The target is a FeoA domain protein from the Terrabacteria group.

Target sequence (residues cited without a prefix): MEQKSVYDMDIGEKGVISDLLNFDIKTRHRFLDLGIAPQSKITLLNRVNFKHLYLIEVDDVEFCIRKVDAKNVIVTIE

Starting antibody Fv (heavy chain H: and light chain L:, each numbered sequentially): VH: QVQLVQSGAEVKKPGASVKVSCKASGYTFTDRSMHWVRQAPGQGLEWMGRIQPKKGTTKYAPRLQDRVTMTRDTSTSTVYMELSSLRSEDTAVYYCASFRRPDAYWGQGTTVTVSS VL: DVVMTQSPLSLPVTLGQPASISCKSSQSSEDDINSFLLNWFQQRPGQSPRRLIYQLSKRAPGVPDRFSGSGSGTDFTLKISRVEAEDVGVYYCLQKFGTVDLFGQGTRLEIK

A model of the two together, with the target as the first chain:
Amino acid sequence: MEQKSVYDMDIGEKGVISDLLNFDIKTRHRFLDLGIAPQSKITLLNRVNFKHLYLIEVDDVEFCIRKVDAKNVIVTIE
Amino acid sequence: QVQLVQSGAEVKKPGASVKVSCKASGYTFTDRSMHWVRQAPGQGLEWMGRIQPKKGTTKYAPRLQDRVTMTRDTSTSTVYMELSSLRSEDTAVYYCASFRRPDAYWGQGTTVTVSS
Amino acid sequence: DVVMTQSPLSLPVTLGQPASISCKSSQSSEDDINSFLLNWFQQRPGQSPRRLIYQLSKRAPGVPDRFSGSGSGTDFTLKISRVEAEDVGVYYCLQKFGTVDLFGQGTRLEIK
Repeated sequence: MEQKSVYDMDIGEKGVISDLLNFDIKTRHRFLDLGIAPQSKITLLNRVNFKHLYLIEVDDVEFCIRKVDAKNVIVTIE
Repeated sequence: QVQLVQSGAEVKKPGASVKVSCKASGYTFTDRSMHWVRQAPGQGLEWMGRIQPKKGTTKYAPRLQDRVTMTRDTSTSTVYMELSSLRSEDTAVYYCASFRRPDAYWGQGTTVTVSS
Repeated sequence: DVVMTQSPLSLPVTLGQPASISCKSSQSSEDDINSFLLNWFQQRPGQSPRRLIYQLSKRAPGVPDRFSGSGSGTDFTLKISRVEAEDVGVYYCLQKFGTVDLFGQGTRLEIK
């Protein structure tokens, strides 16, 4: 099974979040509180603002995250 | 076809609780959060919260979080919204809604009247 | 407290003329990038709401192309290029802030 960050996903690609271990503690807690967490389903919906922002869907909830954070959301592709 | 069918109208006294049900069909129940939105007579829409049915995780509007509880029963594809310590200001139509992108689906609404 | 403020609250329009509805957030969050997630809903008299616009500018299925959404930062606009009789109703923006969603107070569109 392939692993990659959200940054490296193709638009429309789906997977399951595997870990957030590369985030600092404060950012990791914020993402967990939003529901962006290991074992959640994720889809990359689009890249906007000159690819600085990543539009994602996690367990049917839409989020917009920055490129720097997208590099730290690790996903197992299926 | 996606359908959200809600329980019937309720009349309650101040201080009581109400529990409204919303049964989903036409999609995989656990794939989508269910939202609750209310509308007081002559007023706009107020988002109350959401529940993700697979995990049962919830988020509530801060103004309501001490009085609202959302639960689900995956075996019947049904979500529940319970509002406690009712006040006359809670008189409203209560909607469940599924925001399945690109569409959104809404229940028919449940009128809850709180009167002494 | 973050609020979404719509203007005007009441919008009488002549049939066939354009209409424009504004939605403005009172402040931005640290990650004020959620502007790309803005929704517009329409509620016709006596009906449940329906989605018109999602992700700022995308029309929901079945929504006529006379409806368009735009905006950036804290300021958002719904436009109707030519108002038809079936457009009577109340229009709401919906914006995500952190883990919660917030509706604007609504704009009532009427044919004058």

Nothing here was measured in an experiment, and all structures and binding effects are computational predictions.

With the edit H:K55R, the target was predicted to be held about as tightly as by the starting design. The lysine, in CDR-H2, had formed a salt bridge with D59 in a target loop. Arginine kept the positive charge but found no steady partner, which suggests that this bridge contributed little. The edit was not kept.

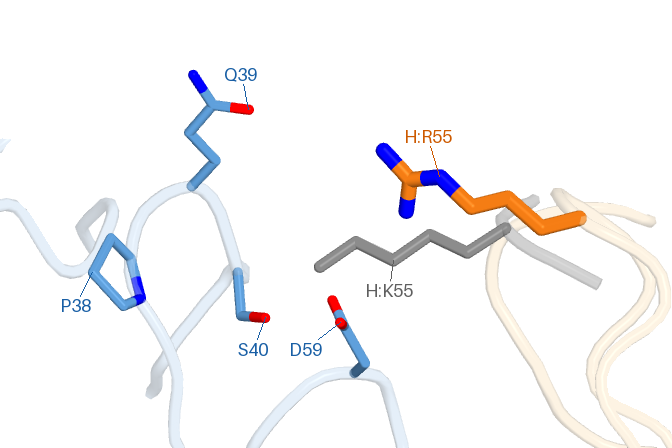
H:K55R near target S40 and D59, with the old side chain in gray, the new one in orange and the target's residues in blue. In every panel, a dashed line is a polar contact in that particular model; the text goes by what most predictions agree on, which may be fewer bonds.

Where H:S33N was made, the binder's predicted affinity climbed. This CDR-H1 serine had hydrogen-bonded to D60 through both its side chain and its backbone. Asparagine kept the backbone bond, packed against D60 and hydrogen-bonded to the target's backbone at D59 and D60. Its longer amide side chain seems well suited to gripping that loop, and neighboring H:R32 also gained a salt bridge with D60. This mutant became the working design.

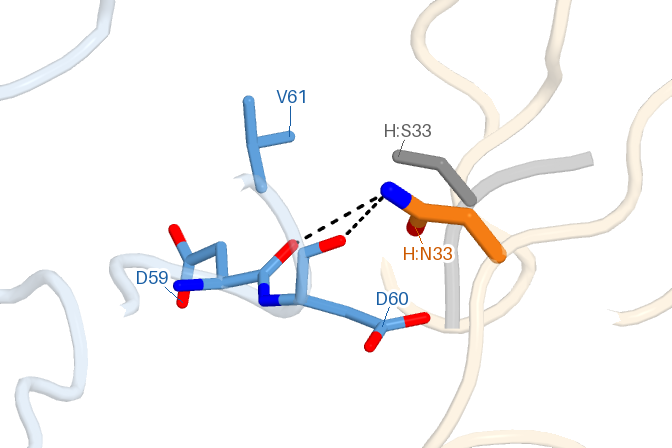
H:S33N beside target D59, D60 and V61.

Once L:F36Y was introduced, the modelled binder was neither tighter nor weaker than the working design. The CDR-L1 phenylalanine had rested against V48, N49 and L53, a largely hydrophobic patch. Tyrosine preserved the aromatic ring and those contacts, and also reached L55, to no evident benefit. Phenylalanine stayed for the time being.

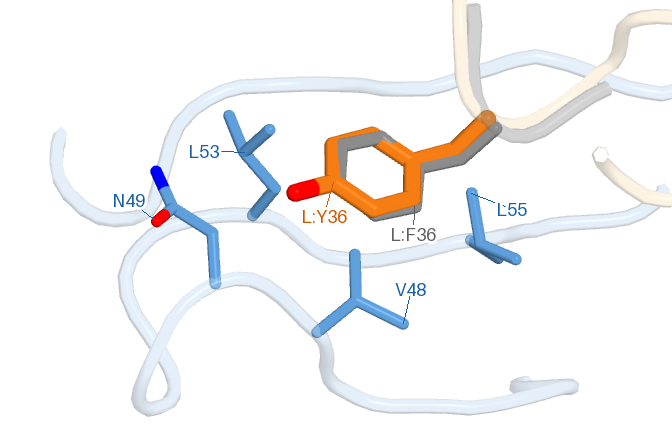
L:F36Y with target V48, N49, L53 and L55.

The next mutant combined H:R50K, H:K59R, H:R101G and L:I33E, and its computed binding was far weaker than the working design's. No reliable pose emerged, so only the old contacts offer clues. H:R50 had packed against V61, while H:K59 had only grazed D33. Glycine removed the CDR-H3 side chain that lay on L45 and formed salt bridges with E57 and E62. Glutamate put a charge where L:I33 had nestled among L53, C64, I65 and R66. Either of those last edits could have been costly, but their effects could not be separated. All were dropped.

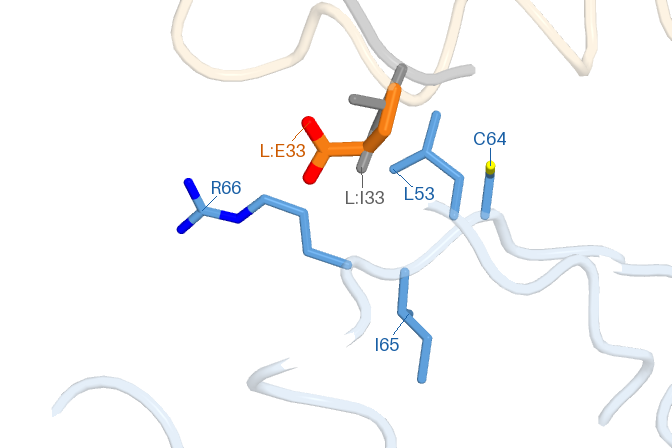
L:I33E with target L53, C64, I65 and R66.

As for H:D31E, L:S29D, L:F36Y and L:K96L together, the binder ended up with better predicted binding. H:E31 only brushed D60, like the aspartate before it, and L:D29 had no more steady contact than the serine. L:Y36 covered the same residues as phenylalanine. In CDR-L3, L:L96 still packed against E62 but gave up the lysine's contact with F63, while L:T99 eased away from L34. These contacts did not explain the gain, and L:F36Y alone had been neutral. The whole set entered the working design.

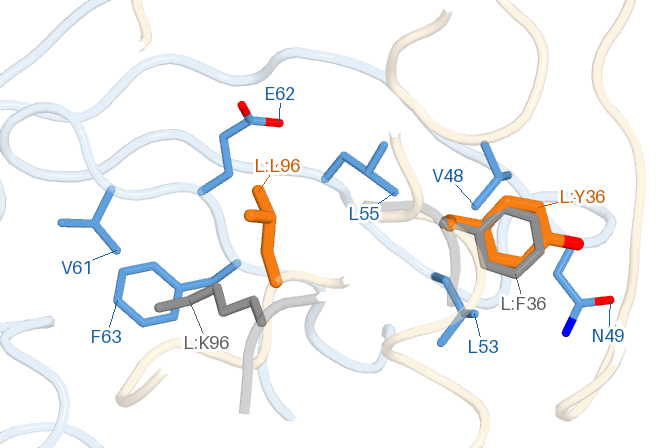
L:F36Y and L:K96L with target V48, N49, L53, L55, V61, E62 and F63.

The mutant carrying H:R32T, H:R50Q, L:Y36R and L:K58D was predicted to bind far less strongly, and it could not be placed on the target with confidence. Threonine could not reproduce the salt bridge from H:R32 to D60, and glutamine replaced the arginine that lay against V61. L:Y36R swapped the ring on the V48 and L53 patch for a charged side chain, plausibly a poor match. L:K58D reversed a charge that had been only loosely near N46. No single culprit could be identified, and the working design stood.

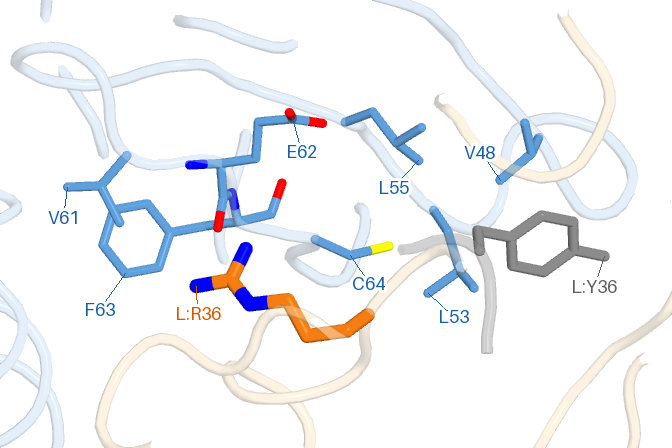
L:Y36R laid onto the earlier design's pose, with target V48, L53, L55 and V61 through C64.

With L:E30K, L:I33Y, L:Y36R and L:L37G, all in CDR-L1, the target was expected to be held much more weakly. Again there was no dependable pose. L:E30K placed a positive charge near R66, and L:I33Y enlarged a side chain that packed against it. L:Y36R removed the aromatic ring, while L:L37G deleted the leucine spanning L55, E62, F63 and C64. Together they probably dismantled much of this loop's packing on the target's strands. None was carried forward.

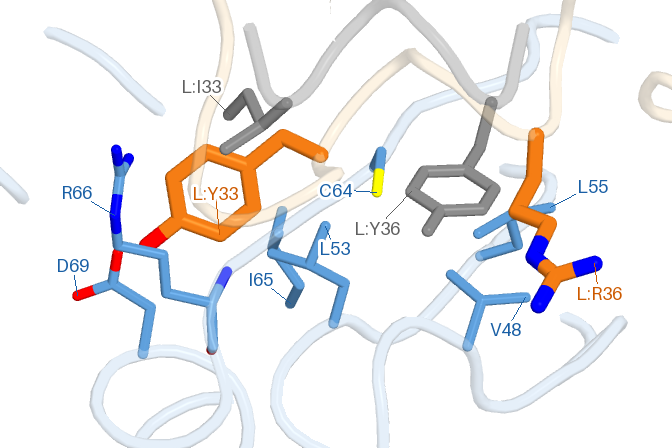
L:I33Y and L:Y36R laid onto the earlier design's pose, with target residues including V48, L53, L55, C64 and R66.

Where H:Q52N was made, computed affinity was roughly preserved. The CDR-H2 glutamine had made only glancing contact with D59, and the shorter amide did the same. Nearby H:K55 gained a salt bridge with D59 without a clear benefit, another sign that this pairing mattered little by itself. The working design kept its glutamine.

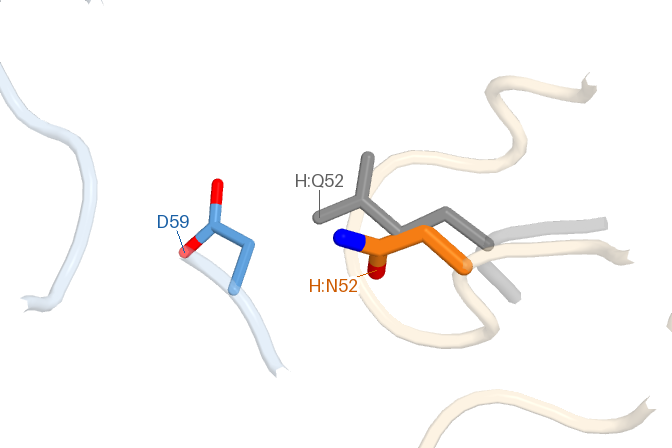
H:Q52N next to target D59.

Once H:Q52N, L:I33L, L:L96Y and L:G98Q were introduced together, the design became a weaker binder in the predictions. H:N52 still skimmed D59, and the H:K55 bridge appeared again. L:L33 packed against L53 and C64 in place of R66, and L:Y96 against V61 and F63 in place of E62. L:Q98 lost the glycine's faint contact with V61 and F63, while L:Y36 traded N49 for C64. Since H:Q52N alone had been neutral, the light-chain edits were the likelier cause, although the new hydrophobic contacts gave no obvious reason. The mutant was set aside.

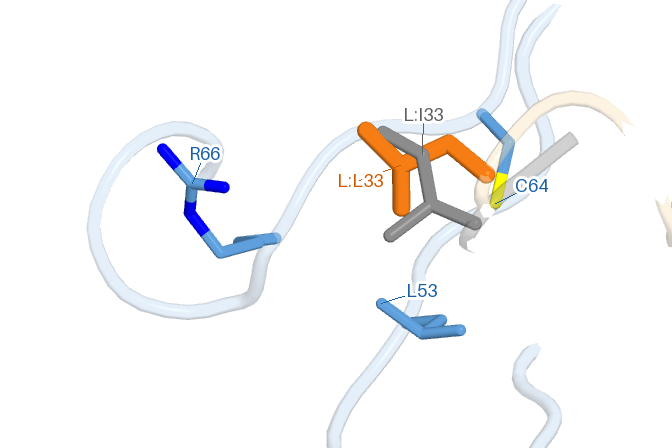
L:I33L with target L53, C64 and R66.

H:R32N was then assessed alone, and its predicted binding was weaker than the working design's. The CDR-H1 arginine had both packed against D60 and formed a salt bridge with it. Asparagine, shorter and uncharged, hardly reached that residue, and L:Y36 also lost contact with N49. The acidic loop apparently favored a long, positive side chain here, so arginine stayed.

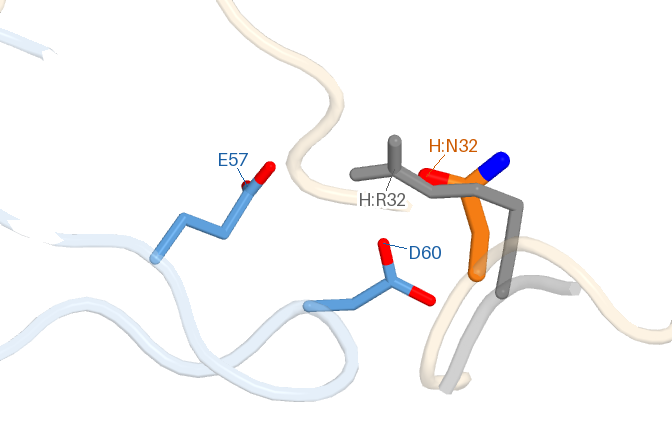
H:R32N with target E57 and D60.

As for L:T99V, the modelled binder ended up binding worse. Valine has nearly the shape of threonine, with a methyl in place of the hydroxyl, but this CDR-L3 position remained at the fringe of L34 on a target helix. Extra hydrophobicity bought no new packing. L:Y36 again lost N49, though the contacts offered no firm explanation for the decline. The edit was dropped.

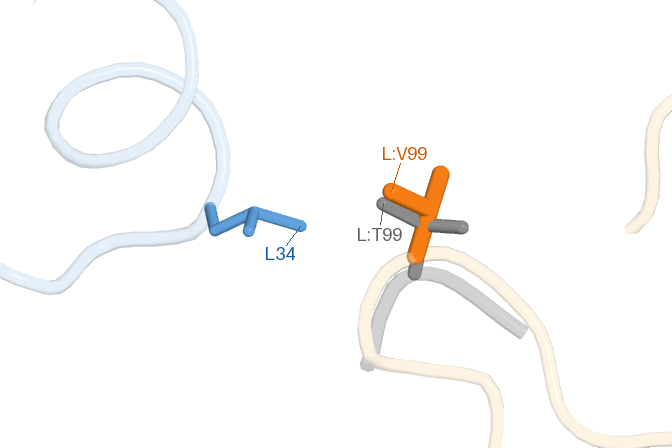
L:T99V near target L34.

The mutant with H:Q52N, H:T57D, L:S35A and L:T99N was predicted to bind more strongly. H:N52 and L:N99 only brushed D59 and L34, respectively, as their predecessors had. H:D57 and L:A35 made no steady contact, and neither had the residues they replaced. The visible change was at H:K55, which gained a hydrogen bond to S40 along with the D59 salt bridge. The edits may have helped indirectly by positioning CDR-H2, but none could be credited individually. This became the working design.

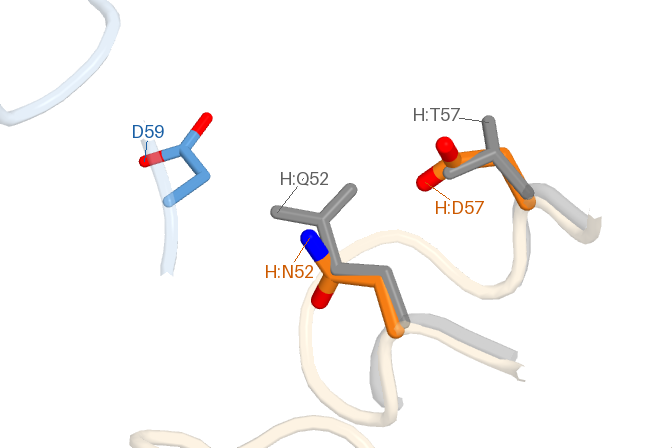
H:Q52N and H:T57D with target D59.

With H:R101T, L:Y36L, L:L37N and L:L96M, the predicted hold on the target was far weaker, and no trustworthy pose was found. Threonine lacked the reach and charge with which H:R101 had packed against L45 and E62 and paired with E57. Leucine removed the ring lying on V48, L53 and L55, and asparagine put a polar group where L:L37 had met E62, F63 and C64. Methionine was a milder change beside E62. The combined disruption was probably too much, and the edits were discarded.

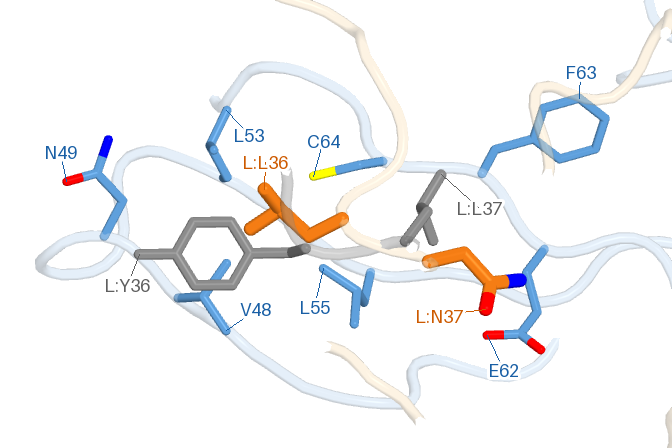
L:Y36L and L:L37N laid onto the earlier design's pose, with target V48, N49, L53, L55 and E62 through C64.

Where H:R32Y, H:R101I, L:D31S and L:Q55N were made, predicted affinity fell steeply. H:Y32 still packed against D60 but lost the salt bridges to E57 and D60. H:I101 retained only packing on E62, giving up L45 and E57. L:S31 lost the bridge to R66, which L:D32 took over, and L:N55 in CDR-L2 no longer rested firmly on L55. The H:N33 backbone bond to D60 and the L:L96 contact with E62 also disappeared. Removing both arginines from this acidic surface was a likely contributor. The working design was unchanged.

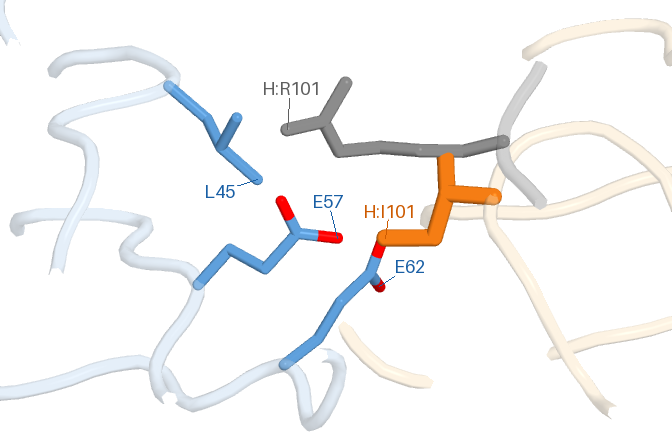
H:R101I with target L45, E57 and E62.

Once H:R101F was introduced on its own, the design became a far weaker binder by prediction. Phenylalanine lost the salt bridge with E57 and the packing on L45, and only skimmed E62. Arginine offers both a long hydrocarbon stem for packing and a charged tip for acidic partners, and an aromatic ring evidently replaced neither. With no other edit involved, the loss could be assigned to this position. Arginine was retained.

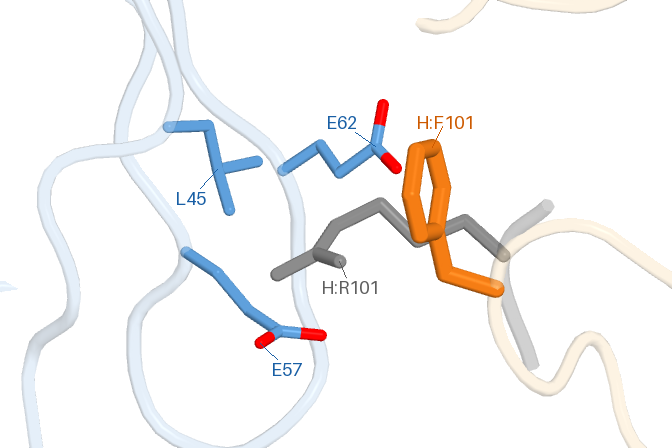
H:R101F with target L45, E57 and E62.

The next mutant joined H:R101T, L:I33Y, L:K58G and L:G98S, and its computed binding fell far below the working design's. H:T101 hydrogen-bonded to E62 and packed against it, but lost L45 and E57. L:Y33 added L53 to the isoleucine's contacts with C64 and R66. L:G58 lost a faint contact with N46, and L:S98 grazed L34 instead of V61, E62 and F63. L:D31 and L:D32 gained salt bridges with R30, while H:K59 lost its hydrogen bond to the D33 backbone and L:L96 left E62. The new contacts apparently could not offset the losses, most plausibly that of H:R101. These edits were not kept.

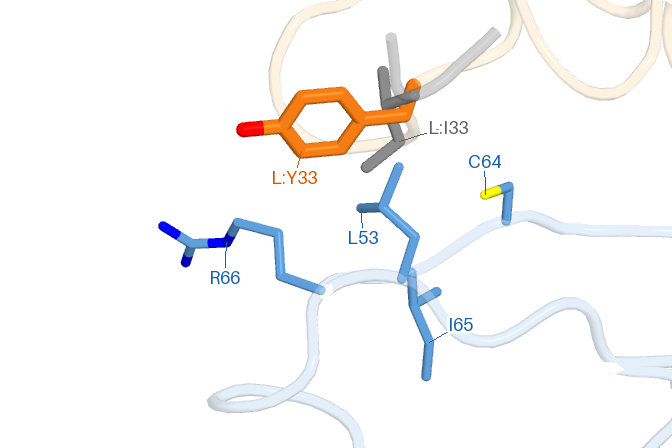
L:I33Y with target L53, C64, I65 and R66.

As for L:G98R, the binder ended up with worse predicted binding. The CDR-L3 glycine had sat lightly beside V61, E62 and F63, whereas arginine packed against L34. H:R101 gained a salt bridge with E62 and L:Q55 a hydrogen bond to N46, but H:K55 lost its bond to S40 and H:K59 its bond to the D33 backbone. A large side chain here may have shifted the binder at the expense of CDR-H2. Glycine stayed.

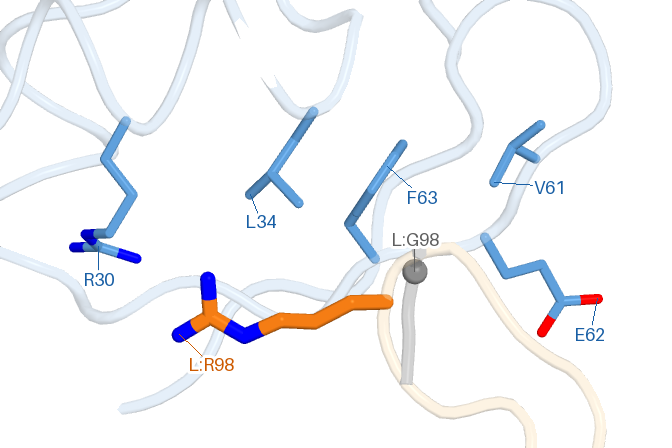
L:G98R with target R30, L34, V61, E62 and F63.

The best design overall carried H:D31E, H:S33N, H:Q52N, H:T57D, L:S29D, L:S35A, L:F36Y, L:K96L and L:T99N. It was predicted to bind far better than the starting design, with a confidently modelled interface.

Final sequence: VH: QVQLVQSGAEVKKPGASVKVSCKASGYTFTERNMHWVRQAPGQGLEWMGRINPKKGDTKYAPRLQDRVTMTRDTSTSTVYMELSSLRSEDTAVYYCASFRRPDAYWGQGTTVTVSS VL: DVVMTQSPLSLPVTLGQPASISCKSSQSDEDDINAYLLNWFQQRPGQSPRRLIYQLSKRAPGVPDRFSGSGSGTDFTLKISRVEAEDVGVYYCLQLFGNVDLFGQGTRLEIK

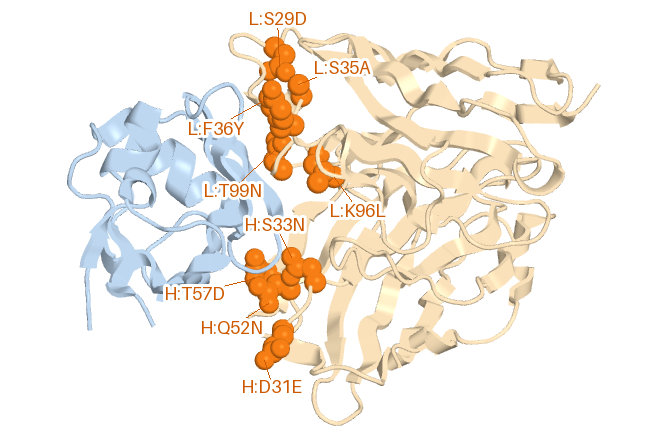
The final complex, with the target in pale blue, the binder in pale orange and side chains that differ from the start as orange spheres.

For this target, the predictions favored long, positive side chains facing the acidic stretch from E57 to E62. The clearest case was arginine at H:101, which paired with E57 and packed against L45 and E62. Arginine at H:32 paired with E57 and D60, and asparagine at H:33 gripped the backbone of D59 and D60. H:R50 on V61, H:K55 at S40 and D59, and H:K59 at the D33 backbone completed the heavy-chain interface, with less direct evidence of their importance.

On the light chain, the favored designs covered the target's strands with mostly hydrophobic side chains. Either phenylalanine or tyrosine served at L:36 over V48 and L53. L:I33 packed against C64 and R66, L:L37 against E62, F63 and C64, L:Q55 against L55, and L:L96 against E62, while L:D31 supplied a negative partner for R66. Apart from the swap at L:36, these positions were changed only in combinations, so their individual needs are less certain.

The predictions argued against replacing H:R101 or H:R32 with uncharged residues, putting a bulky residue at L:G98, or placing valine at L:99. More tentatively, they also disfavored introducing charge at L:33 or L:36 and giving up the leucine at L:37.